Q: Which surface of the target does this binder cover? The target is a probable chorismate pyruvate-lyase from Burkholderiales: MGRRQGRLREGAQGRAAPRARTRRRVRSRLKPDSKPPRRSVLRQWLHAPGSLSRRLAALGDRFAVQTLRQGPARLHRREIEQLGHHARGRVWVREVLLRVDGLPMIWARSVAPRPSLAGPWRALLGLGSRPLADLLFKDPRVTRSPLRVEHLSHGSPLRERMLRQWFKANGHKPPHNMVWARSSIFHKHGAPLRVMEVFSPKLAGWKPPIGKQIAKDSTRH

The starting design is a 92-residue minibinder: MSSSEDEELERISRINIRLNELRDEARAAGDREALRRARRFLYIYFRAAFLEPGSPAARAVRRRLRRRVRRYLRRTGKDPAEYAELLDALAA

The two are predicted to dock like this:
């Protein structure tokens, strides 16, 4: 478990607009961590309940969803195993990068079996660049399985897919140690939607924002 | 998975992205008629999305969609050359 270098001296973006936060993050606001958490900060992100998009939006001035792929695709073995009897034929896939102040923080892949997209999850077709969270956390009919923390081994098909898409979008590879993901299955009227989120290790530089910070920051959209 | 099949599925998936961009542009412009038409493109796209990509049925739906999108671009004053990738993907 490597200790991350500093506070991300210089994110890829040096936003011009005056930030409520200085470059990268106001160090004094987060205080130099003289007593680091007992657990990895990245572990806190991986287990944080609720909307990841809202937590990310609270980190900076600009939160963006960049859609990399949306349409028919084939399931990967891991997805077949988790979807069980719903895993038939081609699925609807949505792959995105979640960016904060231009920095890519999350690569996410969501898959819905065809019946899900023809019925309860039809709104995925027209989601565009809106956060998936808009469909998940505002609808009381949606339930979520427990989060699973997953390791994306080097050479695995999903990691290789992430590498290709990340490179196309950013012009460089993701951090070598970007191997931690979480997944869960959302259900609406019995129809599944599997969401996997792969976390940049750069997120270990900030504690996940708390609920009040998330509620106050509704500048997405 | 063969390189050719994967490439075709990627192309078909990019159609949806571009159709969503048209819908979002119509919404931002406040053009209700354009928004209604752009939303219909997504419905038509879905009808073919799970058909075999090269099948006559899938091609027929995409060509129908292509004609509707071309008409839409003319009506909304957009340059078709800027949408060549979308129109080409719909023609395949």
């Amino acid at each position: 478990m490597g200790r991350r270098q500093g506070r991300l001296r210089e994110g890829a973006q040096g936003r011009a607009a005056p930030r409520a936060r200085t470059r990268r993050r106001v160090r004094s606001r987060l205080k130099p961590d003289s007593k680091p958490p007992r657990r990895s900060v990245l572990r806190q992100w991986l287990h944080a309940p609720g909307s990841l998009s809202r937590r990310l939006a609270a980190l900076g001035d600009r939160f963006a969803v960049q859609t990399l792929r949306q349409g028919p695709a084939r399931l990967h073995r891991r997805e077949i195993e988790q979807l069980g009897h719903h895993a038939r034929g081609r699925v609807w896939v949505r792959e995105v990068l979640l960016r904060v102040d231009g920095l890519p923080m999350i690569w996410a892949r969501s898959v819905a079996p065809r019946p899900s997209l023809a019925g309860p999850w039809r709104a995925l077709l027209g989601l565009g660049s809106r956060p998936l969270a808009d469909l998940l956390f505002k609808d009381p009919r949606v339930t979520r399985s427990p989060l699973r923390v997953e390791h994306l081994s080097h050479g695995s098909p999903l990691r290789e897919r992430m590498l290709r898409q990340w490179f196309k979008a950013n012009g460089h590879k993701p951090p070598h140690n970007m191997v931690w993901a979480r997944s869960s299955i959302f259900h609406k009227h019995g129809a599944p939607l599997r969401v996997m989120e792969v976390f940049s290790p750069k997120l270990a530089g900030w504690k996940p924002p708390i609920g009040k910070q998330i509620a106050k920051d509704s500048t997405r959209h | 998975m063969s390189s050719s099949e994967d490439e075709e599925l990627e192309r078909i998936s990019r159609i949806n992205i571009r159709l969503n961009e048209l819908r979002d542009e119509a919404r931002a412009a406040g053009d209700r008629e354009a928004l209604r038409r752009a939303r219909r493109f997504l419905y038509i796209y879905f009808r073919a999305a799970f058909l075999e990509p090269g099948s006559p049925a899938a091609r027929a739906v995409r060509r129908r969609l292509r004609r509707r999108v071309r008409r839409y671009l003319r009506r909304t004053g957009k340059d078709p050359a800027e949408y060549a990738e979308l129109l080409d993907a719909l023609a395949a």

A: It covers the strands carrying target residues T67 to A73 and V91 to W92, a helical stretch from R114 to G126, and the adjoining loops. Arginines surround a hydrophobic patch that includes W92, L117 and L125. The binder meets this surface with its first two helices and the loop after the second. Every structure and binding effect discussed here is predicted by computation, not measured.

Q: The starting design is the current lead. What does S13N/F50L do to it?

A: Computed binding goes down sharply. Originally, S13 in the binder's first helix hydrogen-bonds to target R69 and the P72 backbone, while loop residue F50 rests against target R90, V91, W92, R114 and L117. The variant cannot be placed reliably on the target, and neither edit can be blamed alone.

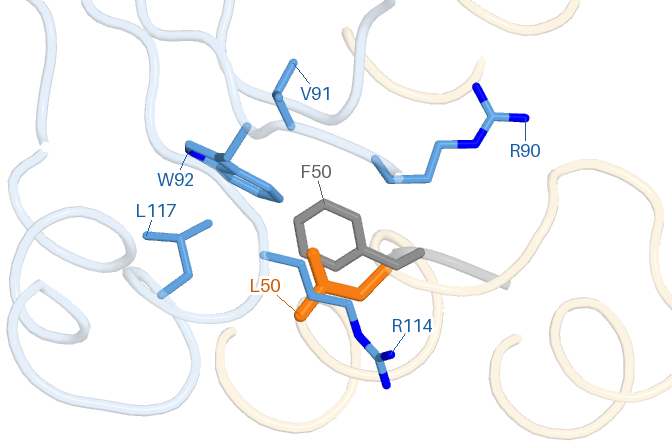
F50L is shown with the old side chain in gray, the new one in orange, and target R90, V91, W92, R114 and L117 in blue. Throughout, dashed lines are the polar contacts of just the one model drawn; the discussion ignores those that don't recur across predictions.

Q: And F50Y by itself?

A: It ranks worse. Tyrosine keeps much of the packing and hydrogen-bonds to the target's V91 backbone, but leaves L117, while binder E5 and L9 lose target R90. Accommodating the hydroxyl may disturb neighbouring contacts.

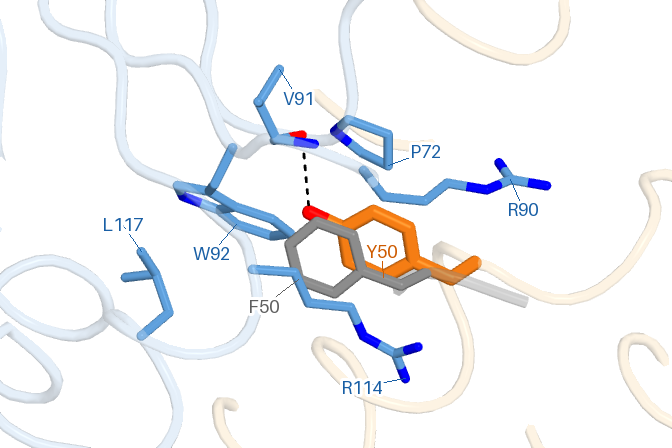
F50Y appears among target P72, R90, V91, W92, R114 and L117.

Q: What about P53E, in the same loop?

A: The modelled interface deteriorates badly. Proline only grazes target R90, and glutamate finds no lasting partner. Binder E5 loses its salt bridge to R90, and S13 trades its two hydrogen bonds for one to the target's Q70 backbone. Proline's rigidity perhaps holds the loop in shape.

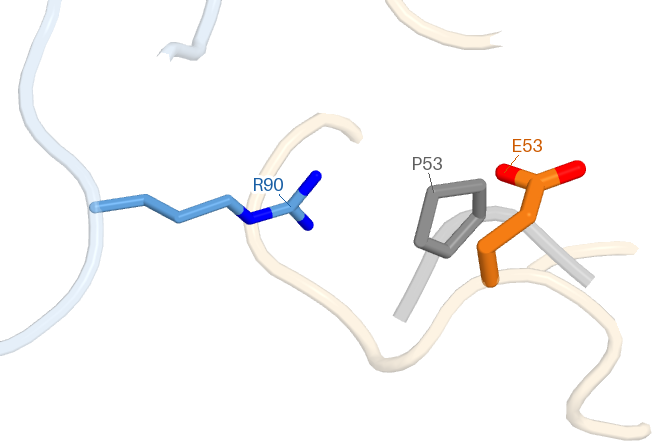
P53E is drawn beside target R90.

Q: How does E5Q fare, early in the first helix?

A: Computed binding hardly changes. Salt bridges to target R74 and R90 give way to a hydrogen bond with R74, so a neutral polar group seems sufficient here. The edit is not kept.

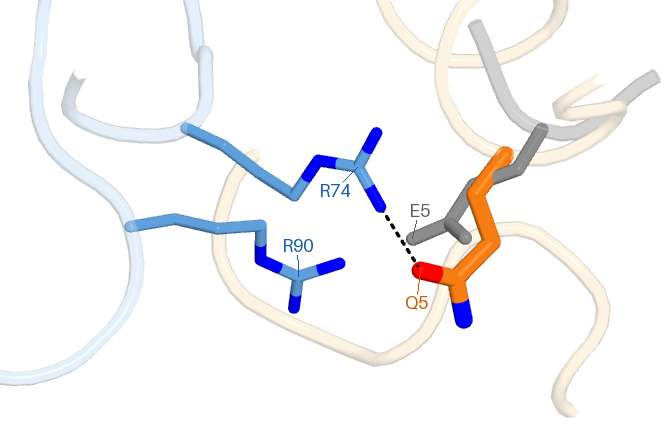
E5Q is shown with target R74 and R90.

Q: What happens with E10W?

A: It is predicted to diminish binding. Glutamate pairs with target R69 and R161, whereas tryptophan lies against L68 and K168. Binder S13 also loses its hydrogen bonds. The new packing apparently cannot replace these polar interactions.

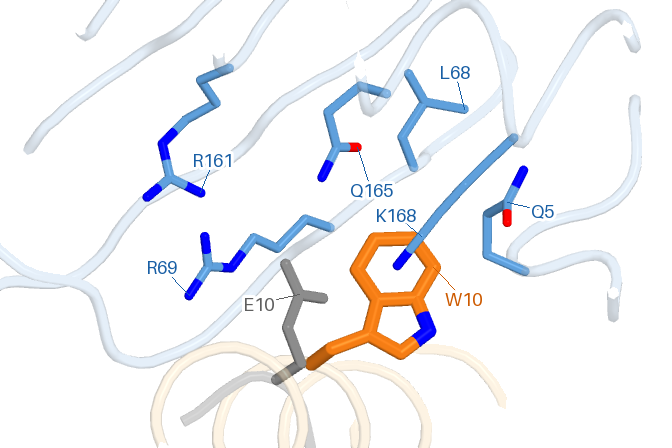
E10W appears near target L68, R69, R161 and K168.

Q: And D24A/F50H?

A: This variant is far less likely to bind, by the model. Beforehand, D24 in the first helix merely brushes target S129, while F50 nestles beside W92. Afterwards, no dependable pose emerges. Polar histidine may suit that patch poorly, though the edits are not separated.

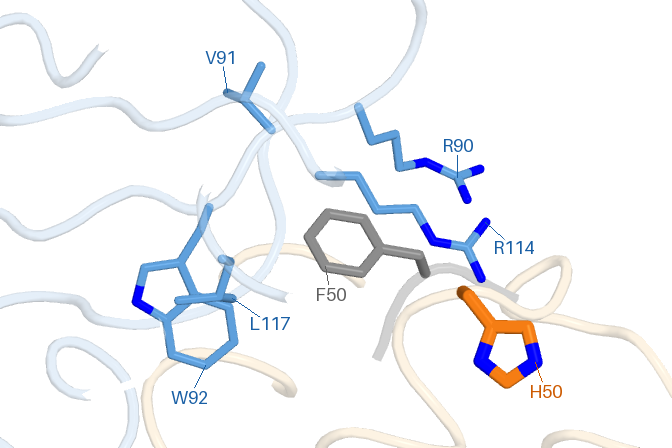
F50H is laid onto the earlier pose, beside target R90, V91, W92, R114 and L117.

Q: What comes of R14A/D24E, both in the first helix?

A: It ranks about level and is set aside. Alanine removes a positive charge near target K168, glutamate skims R130 instead of S129, and binder S13 loses its hydrogen bond to R69. These effects may be small or may cancel.

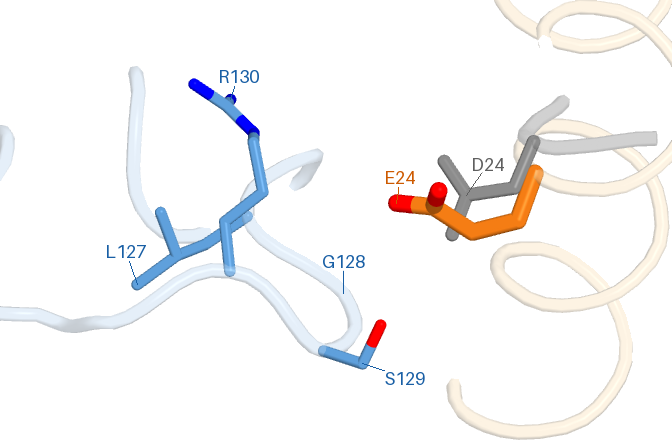
D24E is drawn with target L127, G128, S129 and R130.

Q: What does S13Q do?

A: Computed binding drops steeply. Glutamine retains serine's contacts with target R69 through P72. Elsewhere, binder E10 loses target R161 and binder F50 gains P72. The contacts do not explain so large a fall.

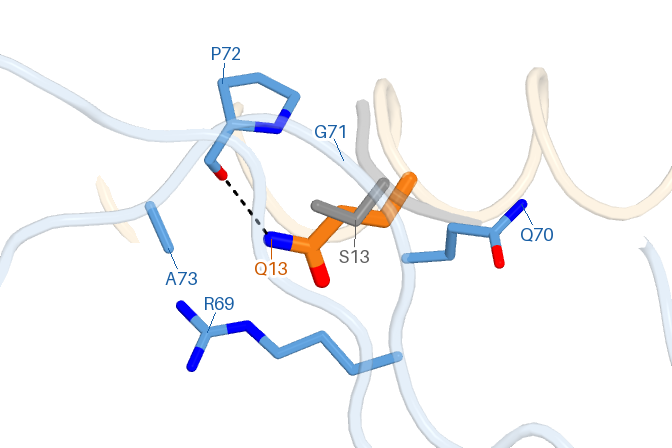
S13Q is shown along target R69 to A73.

Q: And S13L?

A: The modelled interface deteriorates. Leucine cannot form serine's side-chain hydrogen bonds and settles against target T67, L68 and Q70. The binder shifts, gaining salt bridges to target R164 and K168 but losing those to R90 and R161. The extra bulk probably displaces the helix.

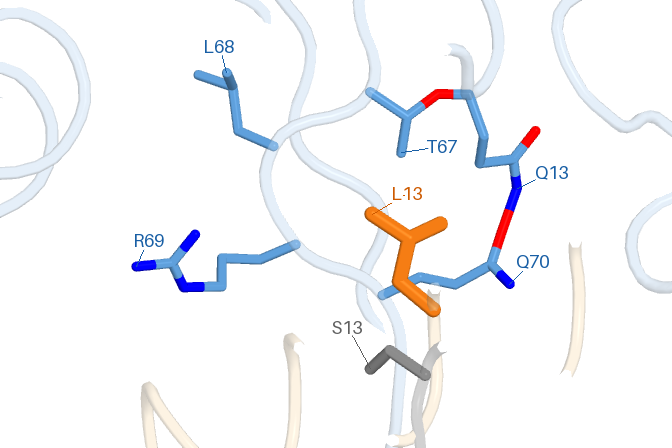
S13L appears by target T67 to Q70, with the old binder laid onto the new pose.

Q: How about Y45L/F50I, in the second helix and the following loop?

A: The pair ranks worse. Y45 lies against target W92 and L125, but leucine has no persistent contact, and isoleucine at position 50 only grazes R114. Losing the aromatic rings plausibly leaves the patch less well covered, though each edit's share is unknown.

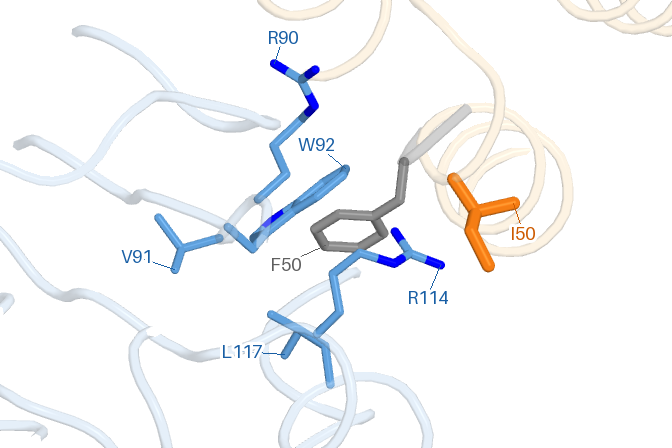
F50I is drawn with target R90, V91, W92, R114 and L117.

Q: What is the prediction for S13Y?

A: By the model, it is much less likely to bind. Serine's close fit along target R69 to P72 gives way to an uncertain pose. Every replacement tried here is larger than serine, which suggests that space is tight.

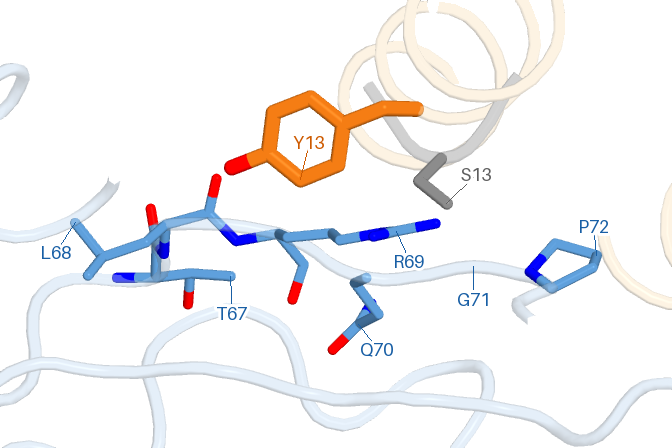
S13Y is shown beside target T67 to P72.

Q: What about G54R, in the loop after the second helix?

A: It is predicted to boost binding and becomes the current lead. Neither glycine nor arginine holds a contact with the target, so the interface offers no explanation. Reduced loop flexibility is one possibility.

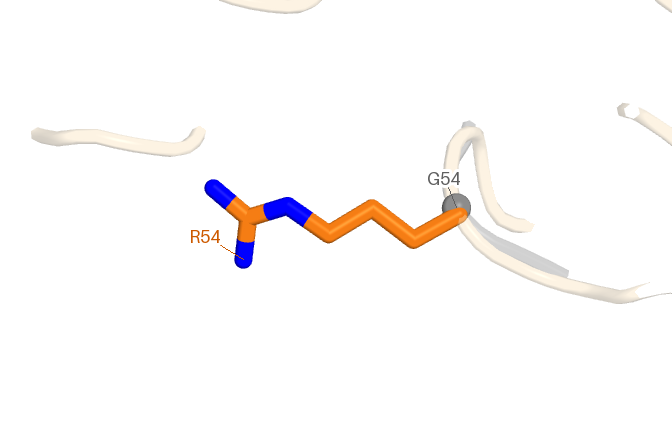
G54R is shown with no target residue near enough to draw.

Q: With G54R carried forward, what does D24N do?

A: Computed binding goes down. Aspartate's faint contact with target S129 disappears with asparagine, which seems too little to account for the result.

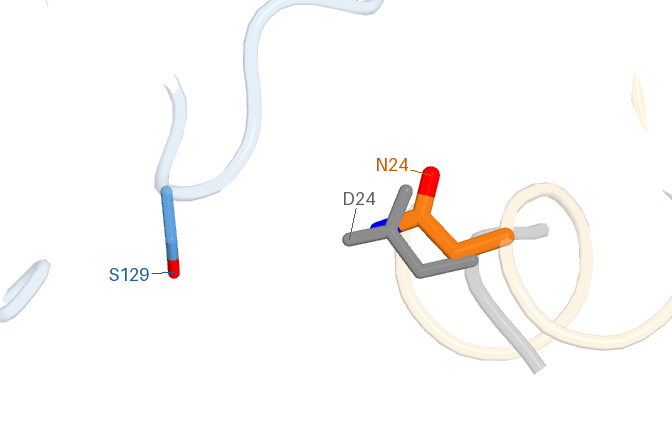
D24N appears beside target S129.

Q: And R23I, next to it in the first helix?

A: The modelled interface improves, making this the current lead. Arginine's hydrogen bond to the target's G126 backbone is replaced by packing against that glycine. The pose shifts: binder S13 and N16 gain hydrogen bonds to the target's Q70 backbone, and E10 switches from target R161 to K168. The benefit may come from this reseating as much as from isoleucine's own contact.

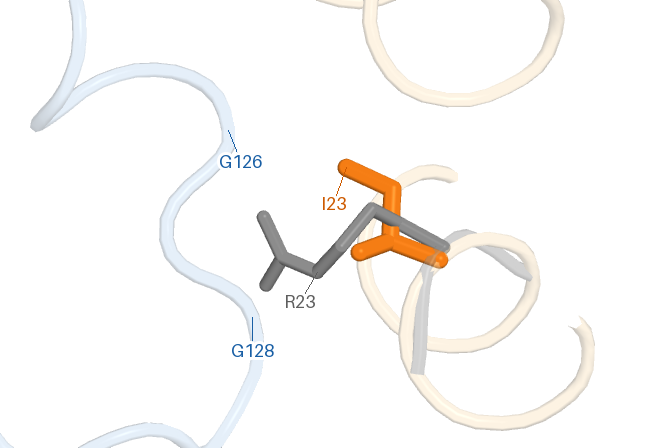
R23I is drawn with target G126 and G128, the old binder laid onto the new pose.

Q: On that design, how does Y43D fare in the second helix?

A: It ranks much the same, so tyrosine stays. Packing against target R122 and L125 is exchanged for a salt bridge to R122. The binder moves, with I23 leaving target G126 and E10 pairing with R69 and R161 instead of K168. Gains and losses appear to balance.

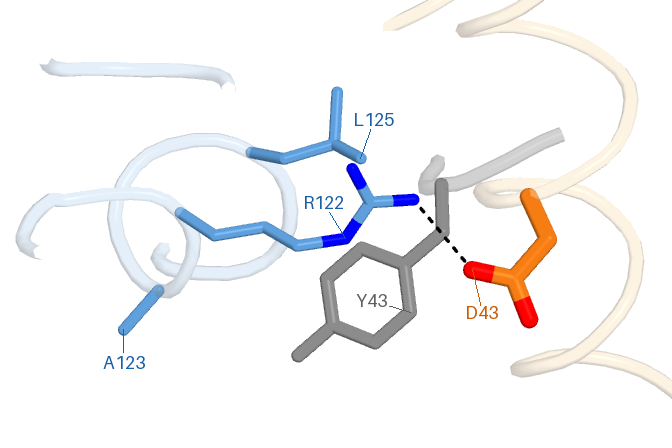
Y43D is shown with target R122, A123 and L125.

Q: What about N16V/D24N, in the first helix?

A: Computed binding goes up, and both edits join the current lead. Valine gives up a hydrogen bond to the target's Q70 backbone but still packs against Q70 and W92, where a nonpolar group may suit the ring. D24 by now hydrogen-bonds to target S129, and asparagine preserves those bonds while losing G128. Binder R39 also gains target G126. Since D24N alone ranks worse, valine may supply the gain, but that comparison predates the R23I shift, so the credit is uncertain.

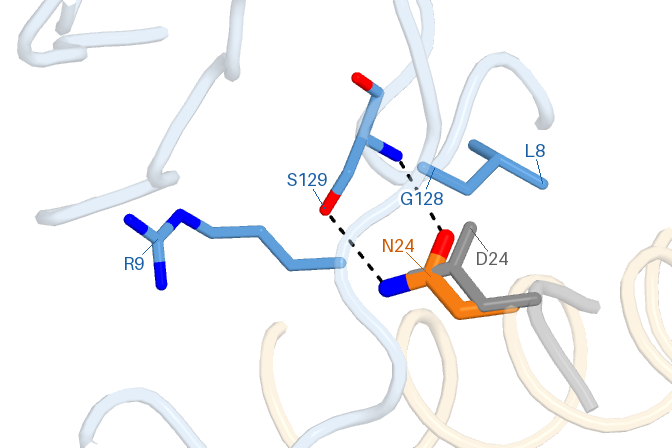
D24N appears with target L8, R9, G128 and S129.

Q: What does L42M do in the second helix?

A: The modelled interface holds steady, and leucine is retained. Both side chains rest on target L125, which seems to accept either hydrophobic partner.

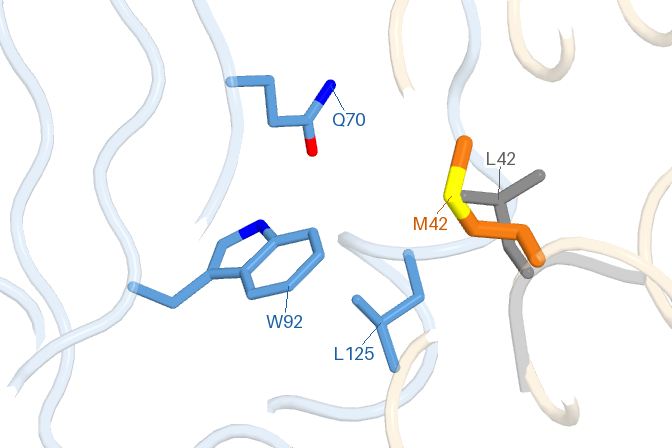
L42M is drawn near target Q70, W92 and L125.

Q: And Y43R?

A: It is about as likely to bind, by the model, and is not adopted. Arginine loses target L125 but stays against R122 despite their like charges. Binder R39 lets go of target G126, while new contacts, including binder E10 with target K168, may compensate.

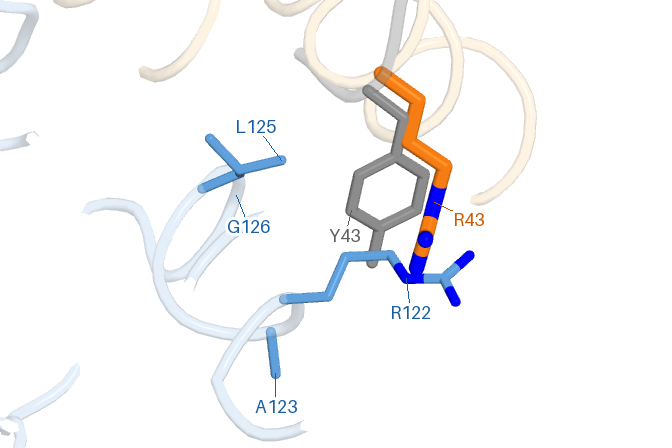
Y43R is shown beside target R122, A123, L125 and G126.

Q: Which design is best overall?

A: The one carrying N16V/R23I/D24N/G54R, which ranks far better than the start and has a confidently predicted interface: MSSSEDEELERISRIVIRLNELINEARAAGDREALRRARRFLYIYFRAAFLEPRSPAARAVRRRLRRRVRRYLRRTGKDPAEYAELLDALAA

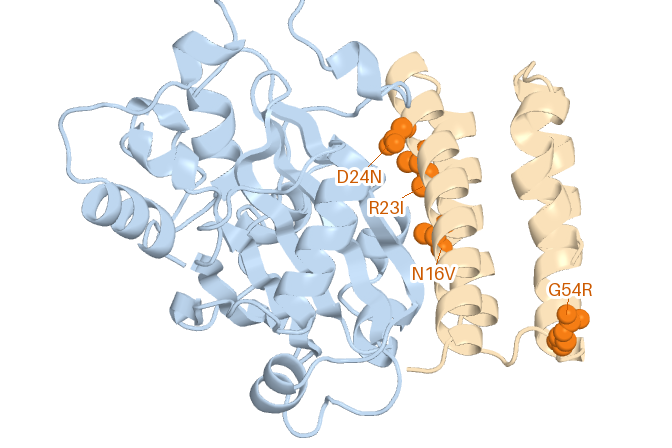
The final complex shows the target in pale blue, the binder in pale orange, and side chains that differ from the start as orange spheres.

Q: So what does this target want from a binder?

A: The predictions favor a small serine at binder position 13, close against the target strand around Q70, and phenylalanine at 50, beside target V91 and W92. Binder V16, L42 and F46 extend the hydrophobic cover over W92 and L125, while acidic E10 meets target R69. Farther along the first helix, they favor nonpolar I23 against target G126 and, in combination with V16, hydrogen-bonding N24 at target S129. In the binder's loop, P53 and R54 are preferred despite little direct contact.

Positions 5, 42 and 43 tolerate the alternatives tried. The predictions argue against enlarging residue 13, replacing F50 even with tyrosine, exchanging E10 for a bulky aromatic, or putting glutamate in place of P53.